The target is a bacterial guanine deaminase: MRLVIEQARKNPKWPFGAVIVDTRNGDVLGSGVNTGADSPLLHGEVVAMNDYVRRHGNQGWADTTLYTTGEPCSMCMSAMAWANLRRVVWGSSIDEIRRTDIVQIDLPAHEVALSARSFYTPELLLGGVLADHTNRLFRQAQRLRQSLPEAPSAELS

The starting design is a 75-residue minibinder: MSSELIKEEAEEELNALHEYFQEKAAEIQKELFEFERESGNSPALKRLLRIFYKAESLMDRAFSEAYDIIEKLFQ

Predicted structure:
Amino acid sequence: MRLVIEQARKNPKWPFGAVIVDTRNGDVLGSGVNTGADSPLLHGEVVAMNDYVRRHGNQGWADTTLYTTGEPCSMCMSAMAWANLRRVVWGSSIDEIRRTDIVQIDLPAHEVALSARSFYTPELLLGGVLADHTNRLFRQAQRLRQSLPEAPSAELS
Amino acid sequence: MSSELIKEEAEEELNALHEYFQEKAAEIQKELFEFERESGNSPALKRLLRIFYKAESLMDRAFSEAYDIIEKLFQ
């Protein structure tokens, strides 16, 4: 989780970061941050999955864990279900992200996984991990999006 | 003892408790998934999984509120 928070800081206004690791040894196999300016499909999770495929091919997903700063939206959760990426860990919930004025599809990642049960059998879908840090990250991002040109409030005393 | 140090100690203790409950939630998820694999997919088990996920979300929400309380006390 701490590595994913570092990835998220690369886009401080939209701090959706993700890393994919080998579940056995913890090696980082792919990483990404939201690059929605380039494409609406490029959420941090999708960027990380694309990085994984470039580096390792479209294989071995079931032996990986994806860590992300925010609860996956239905698009990203569906992508992980198609890949059979069975271990997903996130920080801030969809509800918490929405409180920072970020539009979210109001559909929990768990519900998407349940709807995909005919072909997707997850091993771990766990949220709230380091949520104290990720919630601060999203609140800081909200302040950056709202900041005035004279940012004396952005200089913390 | 500084206010900043007291805040950090409180956050560390709360985080350790949160991690403990997350470890237990992961163990319960594993047992539920194993039971599903052994007994097959059923509407009753799907409903039980949904209920468990709601309980996990409630737990994580409670910890989020506790962190917010700490932030307010030490502003």
């Amino acid at each position: 989780m701490r590595l994913v928070i570092e990835q998220a800081r690369k886009n401080p206004k939209w701090p959706f970061g993700a890393v994919i690791v080998d579940t056995r040894n913890g090696d980082v196999l792919g990483s990404g941050v939201n690059t929605g300016a380039d494409s609406p499909l490029l959420h941090g999770e999708v960027v990380a999955m694309n990085d994984y495929v470039r580096r390792h091919g479209n294989q071995g997903w079931a032996d990986t864990t994806l860590y992300t700063t925010g609860e996956p939206c239905s698009m990203c959760m569906s992508a992980m279900a198609w890949a059979n990426l069975r271990r997903v860990v996130w920080g801030s919930s969809i509800d918490e992200i929405r409180r920072t004025d970020i539009v979210q599809i109001d559909l929990p990642a768990h519900e998407v996984a349940l709807s995909a049960r005919s072909f997707y059998t997850p091993e771990l879908l766990l949220g709230g991990v380091l949520a104290d840090h990720t919630n601060r990250l999203f609140r800081q991002a909200q302040r950056l999006r709202q900041s005035l040109p004279e940012a004396p409030s952005a200089e913390l005393s | 003892m500084s206010s900043e140090l007291i805040k950090e100690e409180a956050e560390e203790e709360l985080n350790a408790l949160h991690e403990y409950f997350q470890e237990k939630a992961a163990e319960i998820q594993k047992e539920l998934f194993e039971f599903e694999r052994e007994s097959g997919n059923s509407p009753a088990l799907k409903r039980l999984l949904r209920i468990f996920y709601k309980a996990e979300s409630l737990m994580d929400r409670a910890f989020s509120e506790a962190y917010d309380i700490i932030e307010k006390l030490f502003q």

The site centres on a target strand, Leu124 to Gly127, and its adjoining loops. Helices flank it, one carrying His110, Glu111 and Leu114, another Asp132, Asn135 and Arg136. Below, residues numbered up to 75 are the binder's, and higher numbers are the target's. Every structure and binding outcome is computed, not measured. Each step alters the template, the best design so far.

## Step 1: position 53

Q: Which way does predicted affinity move with phenylalanine in place of Tyr53?

A: Upward. The starting design has no reliable pose, whereas Phe53, on the binder's second helix, rests against the target's His110 and Leu114. Dropping the hydroxyl probably suits this largely nonpolar patch. This becomes the template.

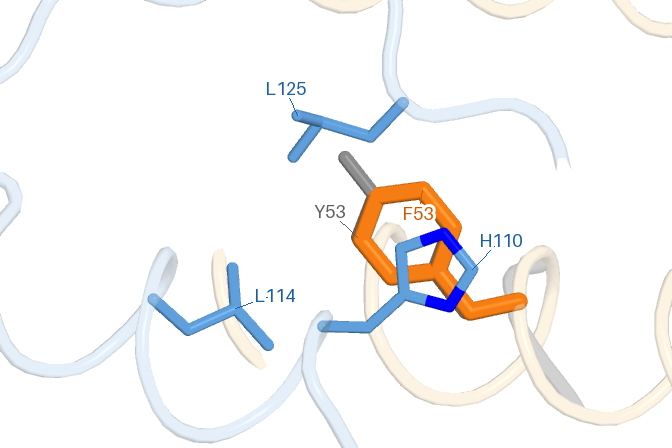
Phenylalanine (new side chain, orange) in place of Tyr53 (old, gray), with target His110, Leu114 and Leu125 (blue). In every panel, a dashed line is a polar contact in that particular model; a bond that most other predictions lack is treated as absent in the text.

## Step 2: positions 37 and 53

Q: Gain, loss or no change from aspartate in place of Arg37 and histidine in place of Phe53?

A: A large predicted loss, with no dependable pose. Removing first-helix Arg37 from near the like-charged Arg86 might seem helpful, but histidine may be too polar for the Phe53 patch. Either replacement could be responsible.

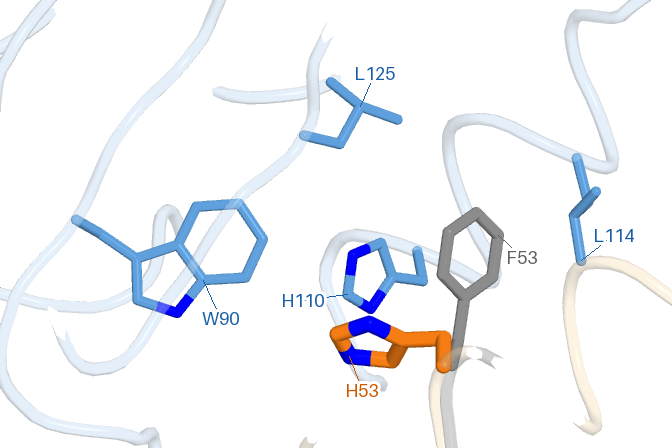
Histidine 53, laid onto the template's pose, with target His110, Leu114 and Leu125.

## Step 3: position 53

Q: Is isoleucine in place of Phe53 a gain-of-binding variant?

A: No, predicted binding falls sharply and the pose becomes uncertain. Hydrophobicity alone seems insufficient: a branched side chain probably cannot match the flat ring against His110 and Leu114.

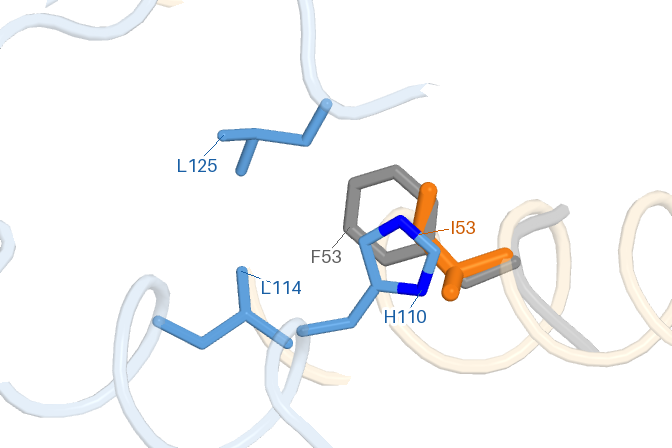
Isoleucine 53, laid onto the template's pose, with target His110, Leu114 and Leu125.

## Step 4: positions 46, 56 and 67

Q: Does the target get a stronger partner with leucines in place of Lys46 and Glu56, and arginine in place of Tyr67?

A: No, a weaker one is predicted. These second-helix replacements preserve packing at 46, on Leu114 and Arg117, and at 67, on Asp132, while 56 grazes less of the strand. Elsewhere Asn15 gains a hydrogen bond to Asp132, but Ser64 loses one to Asn135 and Phe33 leaves Leu125.

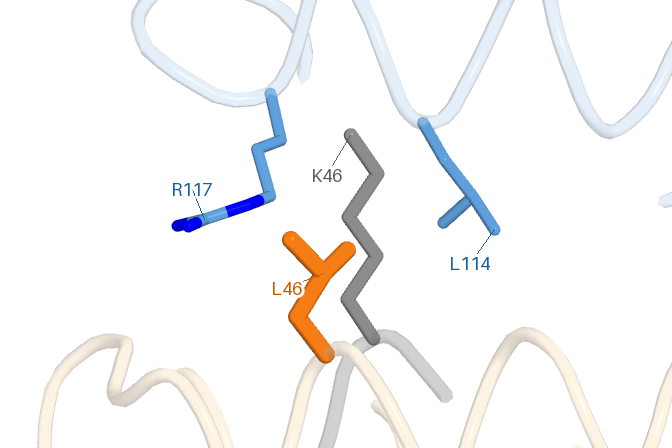
Leucine in place of Lys46, with target Leu114 and Arg117.

## Step 5: positions 33, 53 and 60

Q: Where does affinity go with tryptophan in place of Phe33, leucine in place of Phe53 and threonine in place of Asp60?

A: Steeply downward in the prediction, leaving no trustworthy pose. Phe33 lay on Pro122, Glu123 and Leu125, and Asp60 on Gly128. Losing the ring at 53 is a suspect, given step 3, but is not isolated here.

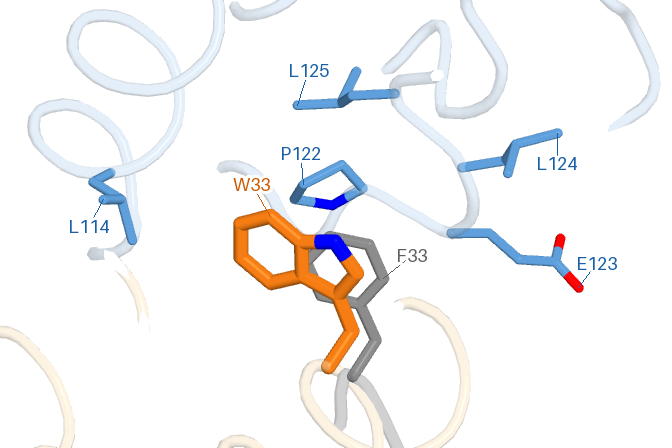
Tryptophan in place of Phe33, with target Leu114 and Pro122 to Leu125.

## Step 6: positions 30, 56 and 68

Q: Gain, loss or no change from glutamine in place of Lys30, aspartate in place of Glu56 and glycine in place of Asp68?

A: A predicted loss. Position 30 still brushes Glu123, but the shorter Asp56 reaches only Leu126. Glycine gives up a salt bridge to Arg139 and may loosen the second helix. Gln29 settles onto the strand, while Phe33 leaves Leu125.

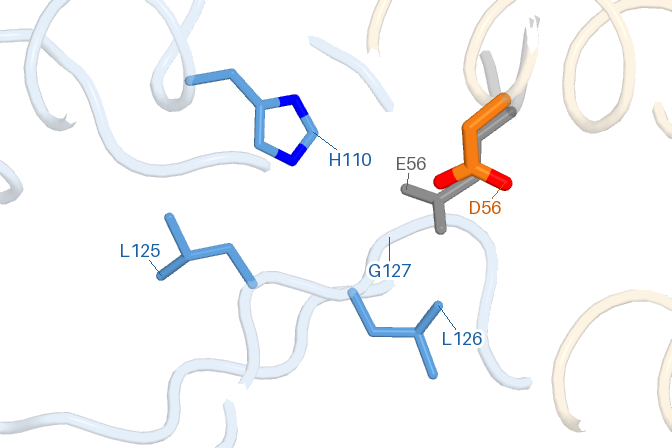
Aspartate in place of Glu56, with target His110 and Leu125 to Gly127.

## Step 7: position 61

Q: Should glutamine in place of Arg61 count as a gain?

A: No, predicted binding is about level. Glutamine removes a positive charge near Arg99 and only skims that residue, so the repulsion apparently costs little. The template stays.

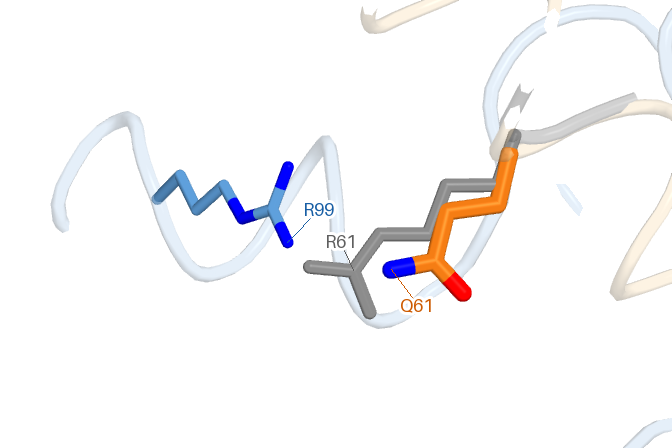
Glutamine in place of Arg61, with target Arg99.

## Step 8: positions 33 and 35

Q: Do tryptophan in place of Phe33 and leucine in place of Phe35 make a stronger partner?

A: Yes, a stronger one is predicted. On the first helix, the larger ring keeps Pro122, Glu123 and Leu125 and also reaches Leu114 and Arg117. Ala26 and Gln29 pack onto the strand, though Leu49 and Phe53 leave Leu114. Position 35 makes no lasting contact either way, so tryptophan is the likelier cause, without being tested alone. Both carry forward.

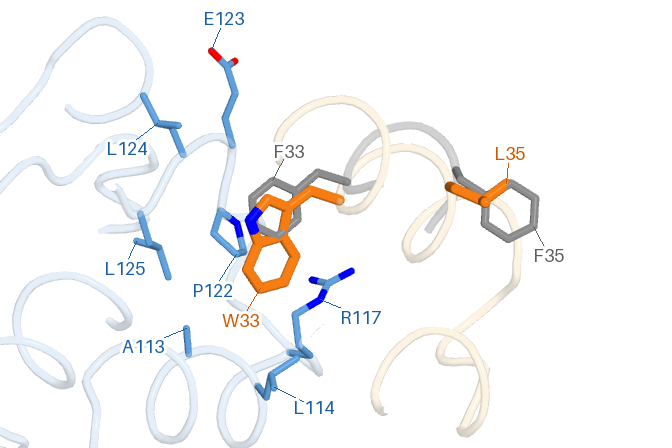
Tryptophan 33 and leucine 35, with target Leu114, Arg117, Pro122 and Leu125.

## Step 9: position 37

Q: Which direction does predicted affinity take with isoleucine in place of Arg37?

A: Downward. Despite its nearness to Arg86, arginine packs on Thr121 and hydrogen-bonds to the Pro122 backbone. Isoleucine gives up both and merely grazes Arg117, probably offering too little in return. Lys30 also slips off Leu124.

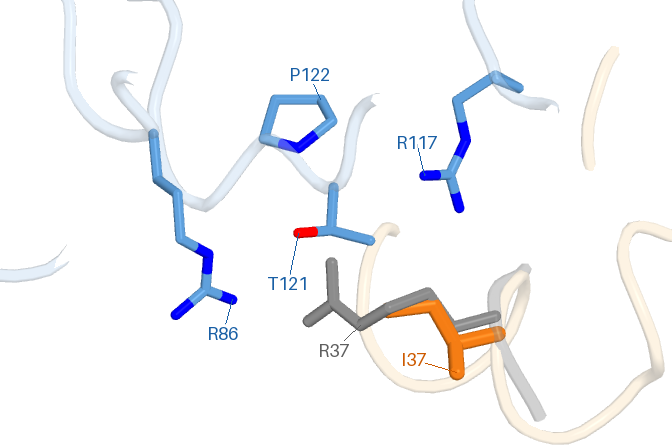
Isoleucine in place of Arg37, with target Arg86, Arg117, Thr121 and Pro122.

## Step 10: positions 37 and 50

Q: Gain, loss or no change from glutamate in place of Arg37 and proline in place of Arg50?

A: A large predicted loss. Glu37 gives up arginine's loop contacts, and Ala26, Lys30 and Lys46 lose packing. Proline still touches Leu114 but forfeits the salt bridge to Glu111 and, lacking a backbone NH, may distort the second helix.

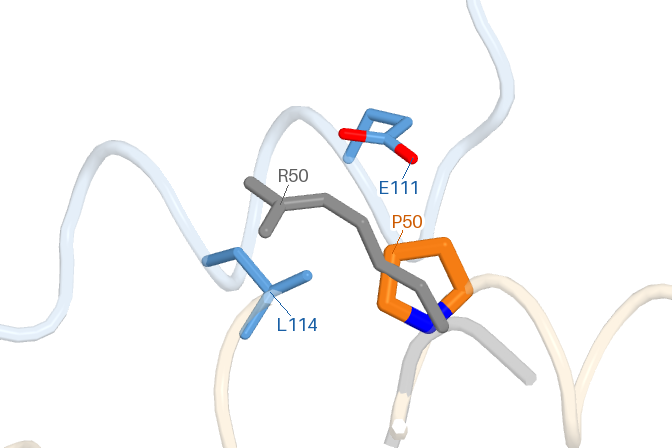
Proline in place of Arg50, with target Glu111 and Leu114.

## Step 11: positions 29 and 61

Q: Do asparagine in place of Gln29 and alanine in place of Arg61 gain binding?

A: No, predicted binding drops heavily, and no clear pose remains. Gln29 packs on Leu124 and Leu125 and hydrogen-bonds to the Leu125 backbone, which asparagine may be too short to reach. Step 7 suggests Arg61 matters less.

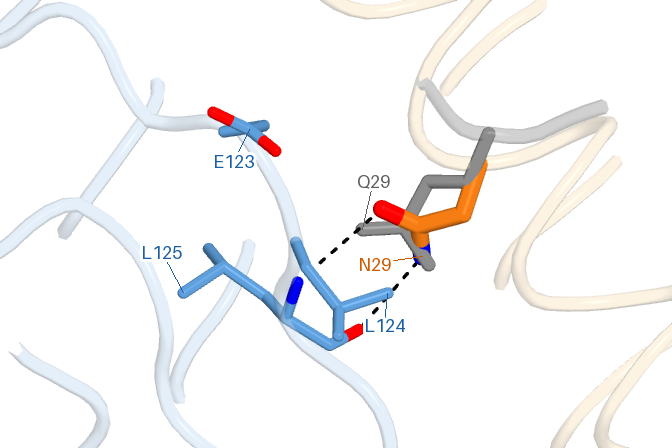
Asparagine in place of Gln29, with target Glu123, Leu124 and Leu125.

## Step 12: positions 18, 33 and 36

Q: Is the partner stronger with asparagine in place of His18, methionine in place of Trp33 and lysine in place of Glu36?

A: No, it is predicted to be far weaker, with no settled pose. His18 only brushed Gly128, but methionine lacks tryptophan's broad face, and lysine puts a positive charge where Glu36 paired with Arg117. Their shares cannot be separated.

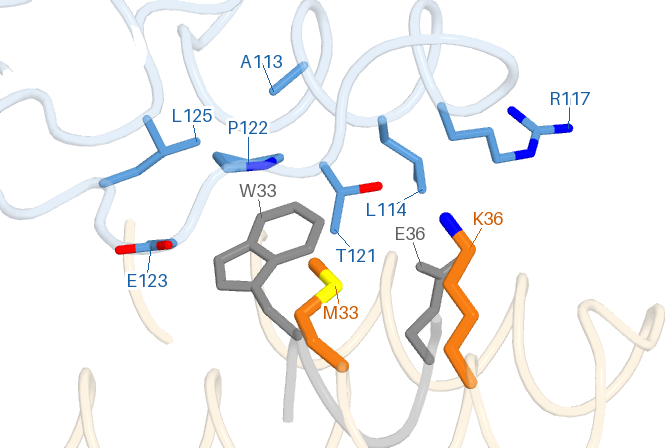
Methionine 33 and lysine 36, with target Leu114, Arg117, Pro122 and Leu125.

## Step 13: position 64

Q: Which way does predicted affinity move with asparagine in place of Ser64?

A: It stays about put. Both side chains lightly touch Glu96 and Asn135. Asparagine also skims Ala131, while Asp68 loses its salt bridge to Arg139. The template is unchanged.

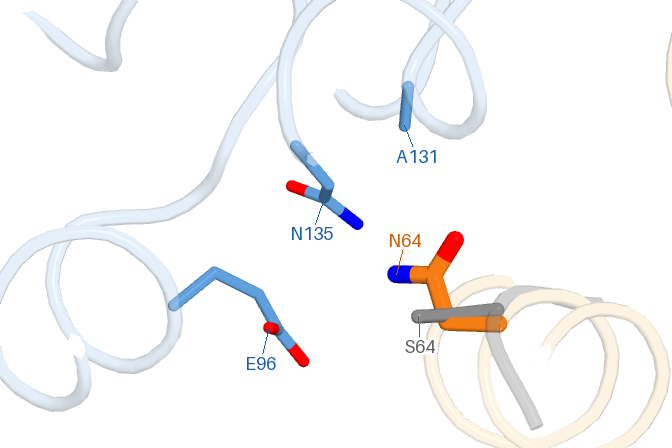
Asparagine in place of Ser64, with target Glu96, Ala131 and Asn135.

## Step 14: positions 60, 67 and 71

Q: Gain, loss or no change from glutamate in place of Asp60, threonine in place of Tyr67 and phenylalanine in place of Glu71?

A: A large predicted loss, and the pose is unresolved. Glutamate may crowd Gly128, where Asp60 rested, and threonine may fall short of Asp132, where Tyr67 packed. Glu71 only grazed Arg136.

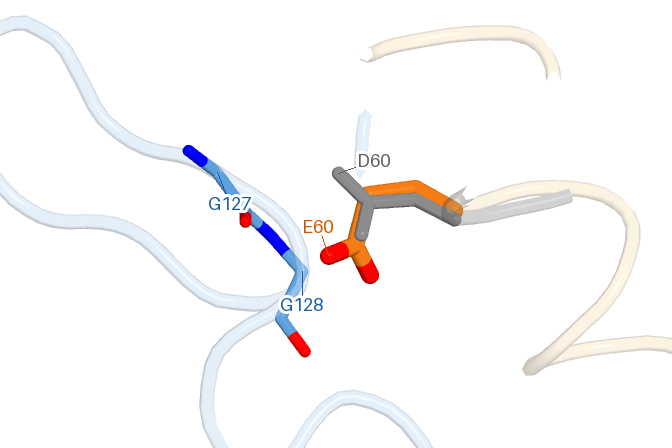
Glutamate 60, laid onto the template's pose, with target Gly127 and Gly128.

## Step 15: positions 29, 61 and 71

Q: Is a design with arginine in place of Gln29 and leucines in place of Arg61 and Glu71 a gain-of-binding variant?

A: No, it loses much predicted binding and any reliable pose. Positions 61 and 71 had little hold on the target, so suspicion falls on 29, where bulky, charged arginine may not reproduce glutamine's fit against Leu125.

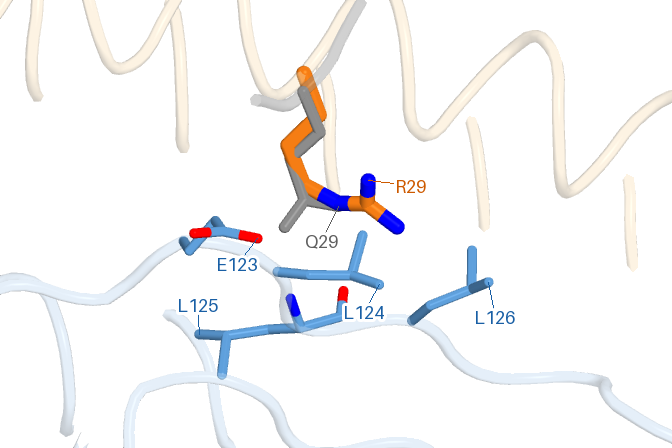
Arginine 29, laid onto the template's pose, with target Glu123 to Leu126.

## Step 16: positions 26 and 53

Q: Do serine in place of Ala26 and valine in place of Phe53 give a stronger partner?

A: No, a far weaker one is predicted, its pose uncertain. Serine brings a hydroxyl where Ala26 met the nonpolar Leu124. Valine removes the ring from His110 and Leu125, echoing step 3.

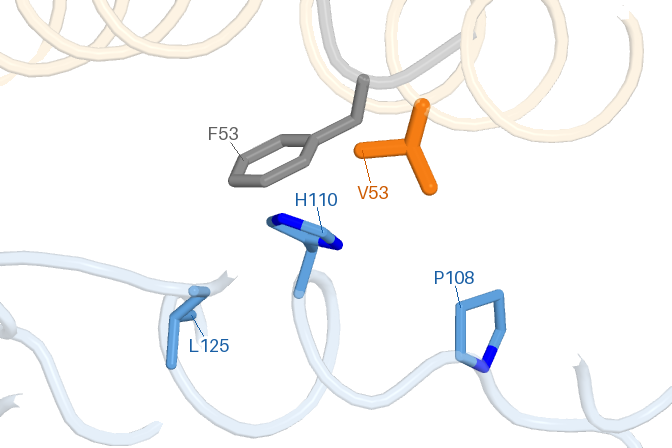
Valine in place of Phe53, with target Pro108, His110 and Leu125.

## Step 17: positions 11, 26 and 30

Q: Where does predicted affinity go with arginine in place of Glu11, methionine in place of Ala26 and phenylalanine in place of Lys30?

A: Downward. Arg11 forms a salt bridge with Asp132 but sits near the positive Arg136. Met26 and Phe30 keep their predecessors' partners, Leu124 for both and Glu123 for 30, and Leu49 regains Leu114. The contacts do not clearly explain the drop.

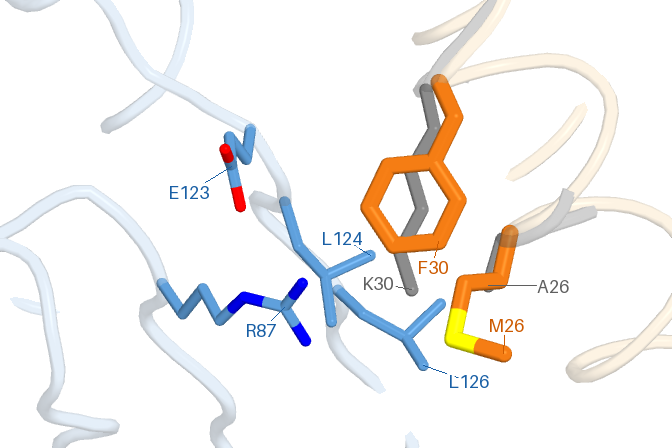
Phenylalanine 30 and methionine 26, with target Arg87, Glu123, Leu124 and Leu126.

## Step 18: positions 37, 43 and 67

Q: Gain, loss or no change from glutamates in place of Arg37 and Pro43, and phenylalanine in place of Tyr67?

A: A predicted gain. Glu37 gives up the loop contacts but ends the repulsion with Arg86 and brushes the oppositely charged Arg117. Position 43 stays clear of the target, and Phe67 still packs on Asp132. Asn15 gains a hydrogen bond to Asp132, while Ala26 and Lys30 leave Leu124. No replacement earns sole credit, and all enter the template.

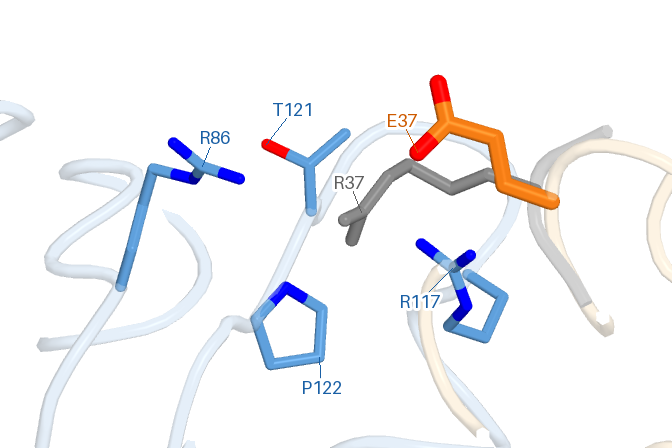
Glutamate in place of Arg37, with target Arg86, Arg117, Thr121 and Pro122.

## Step 19: positions 15, 18 and 64

Q: Do histidine in place of Asn15, glutamine in place of His18 and asparagine in place of Ser64 gain binding?

A: Yes, in the prediction. His15 keeps the hydrogen bond to Asp132 and adds packing there, while Gln18 turns simple contact with Gly128 into a backbone hydrogen bond. Asn64 gives up serine's bond to Glu96, and Glu11 loses a salt bridge to Arg136. Asn64 was neutral alone on an earlier template, so the first-helix pair seems the likelier source. All three are kept.

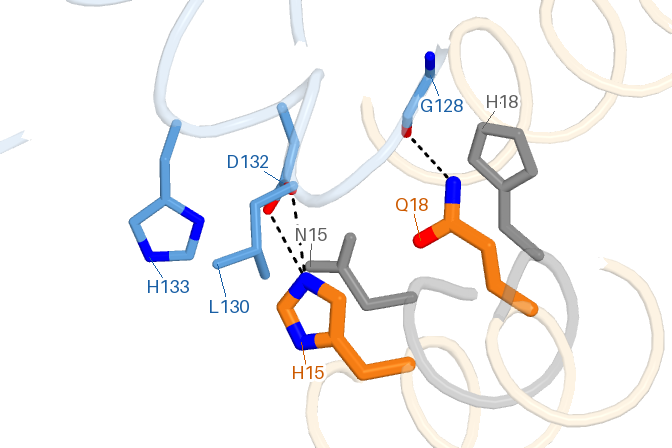
Histidine 15 and glutamine 18, with target Gly128, Leu130, Asp132 and His133.

## What the target wants

Step 19 gives the best design overall, confidently posed and predicted to bind far better than the start: MSSELIKEEAEEELHALQEYFQEKAAEIQKELWELEEESGNSEALKRLLRIFFKAESLMDRAFNEAFDIIEKLFQ

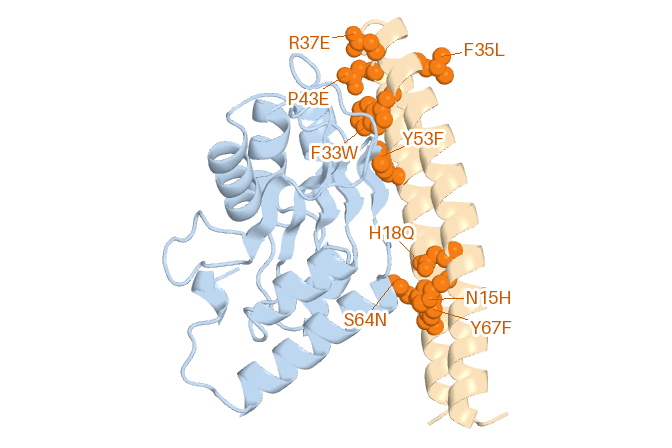
The final complex, target pale blue and binder pale orange, with side chains that differ from the start as orange spheres.

The predictions favor aromatic rings at the centre: phenylalanine at binder position 53, against the target's His110 and Leu125, and tryptophan at 33, spanning Leu114, Arg117 and the start of the strand. Along the target's backbone they favor glutamines, with Gln29 bonding to Leu125 and Gln18 and Gln22 to Gly128, while small Ala26 rests on Leu124.

Around this centre, the favored design matches charges: Glu36 and Glu37 both form salt bridges with Arg117, and Arg50 pairs with Glu111. Lys46 packs on Leu114 and Arg117, and His15 and Phe67 meet Asp132. Positions 61 and 64 tolerate the neutral amides tried.

The predictions disfavor isoleucine at 53 or 37. With less certainty, since these came in combinations, they argue against other substitutes for Phe53, changing Gln29, methionine at 33, lysine at 36 and proline at 50.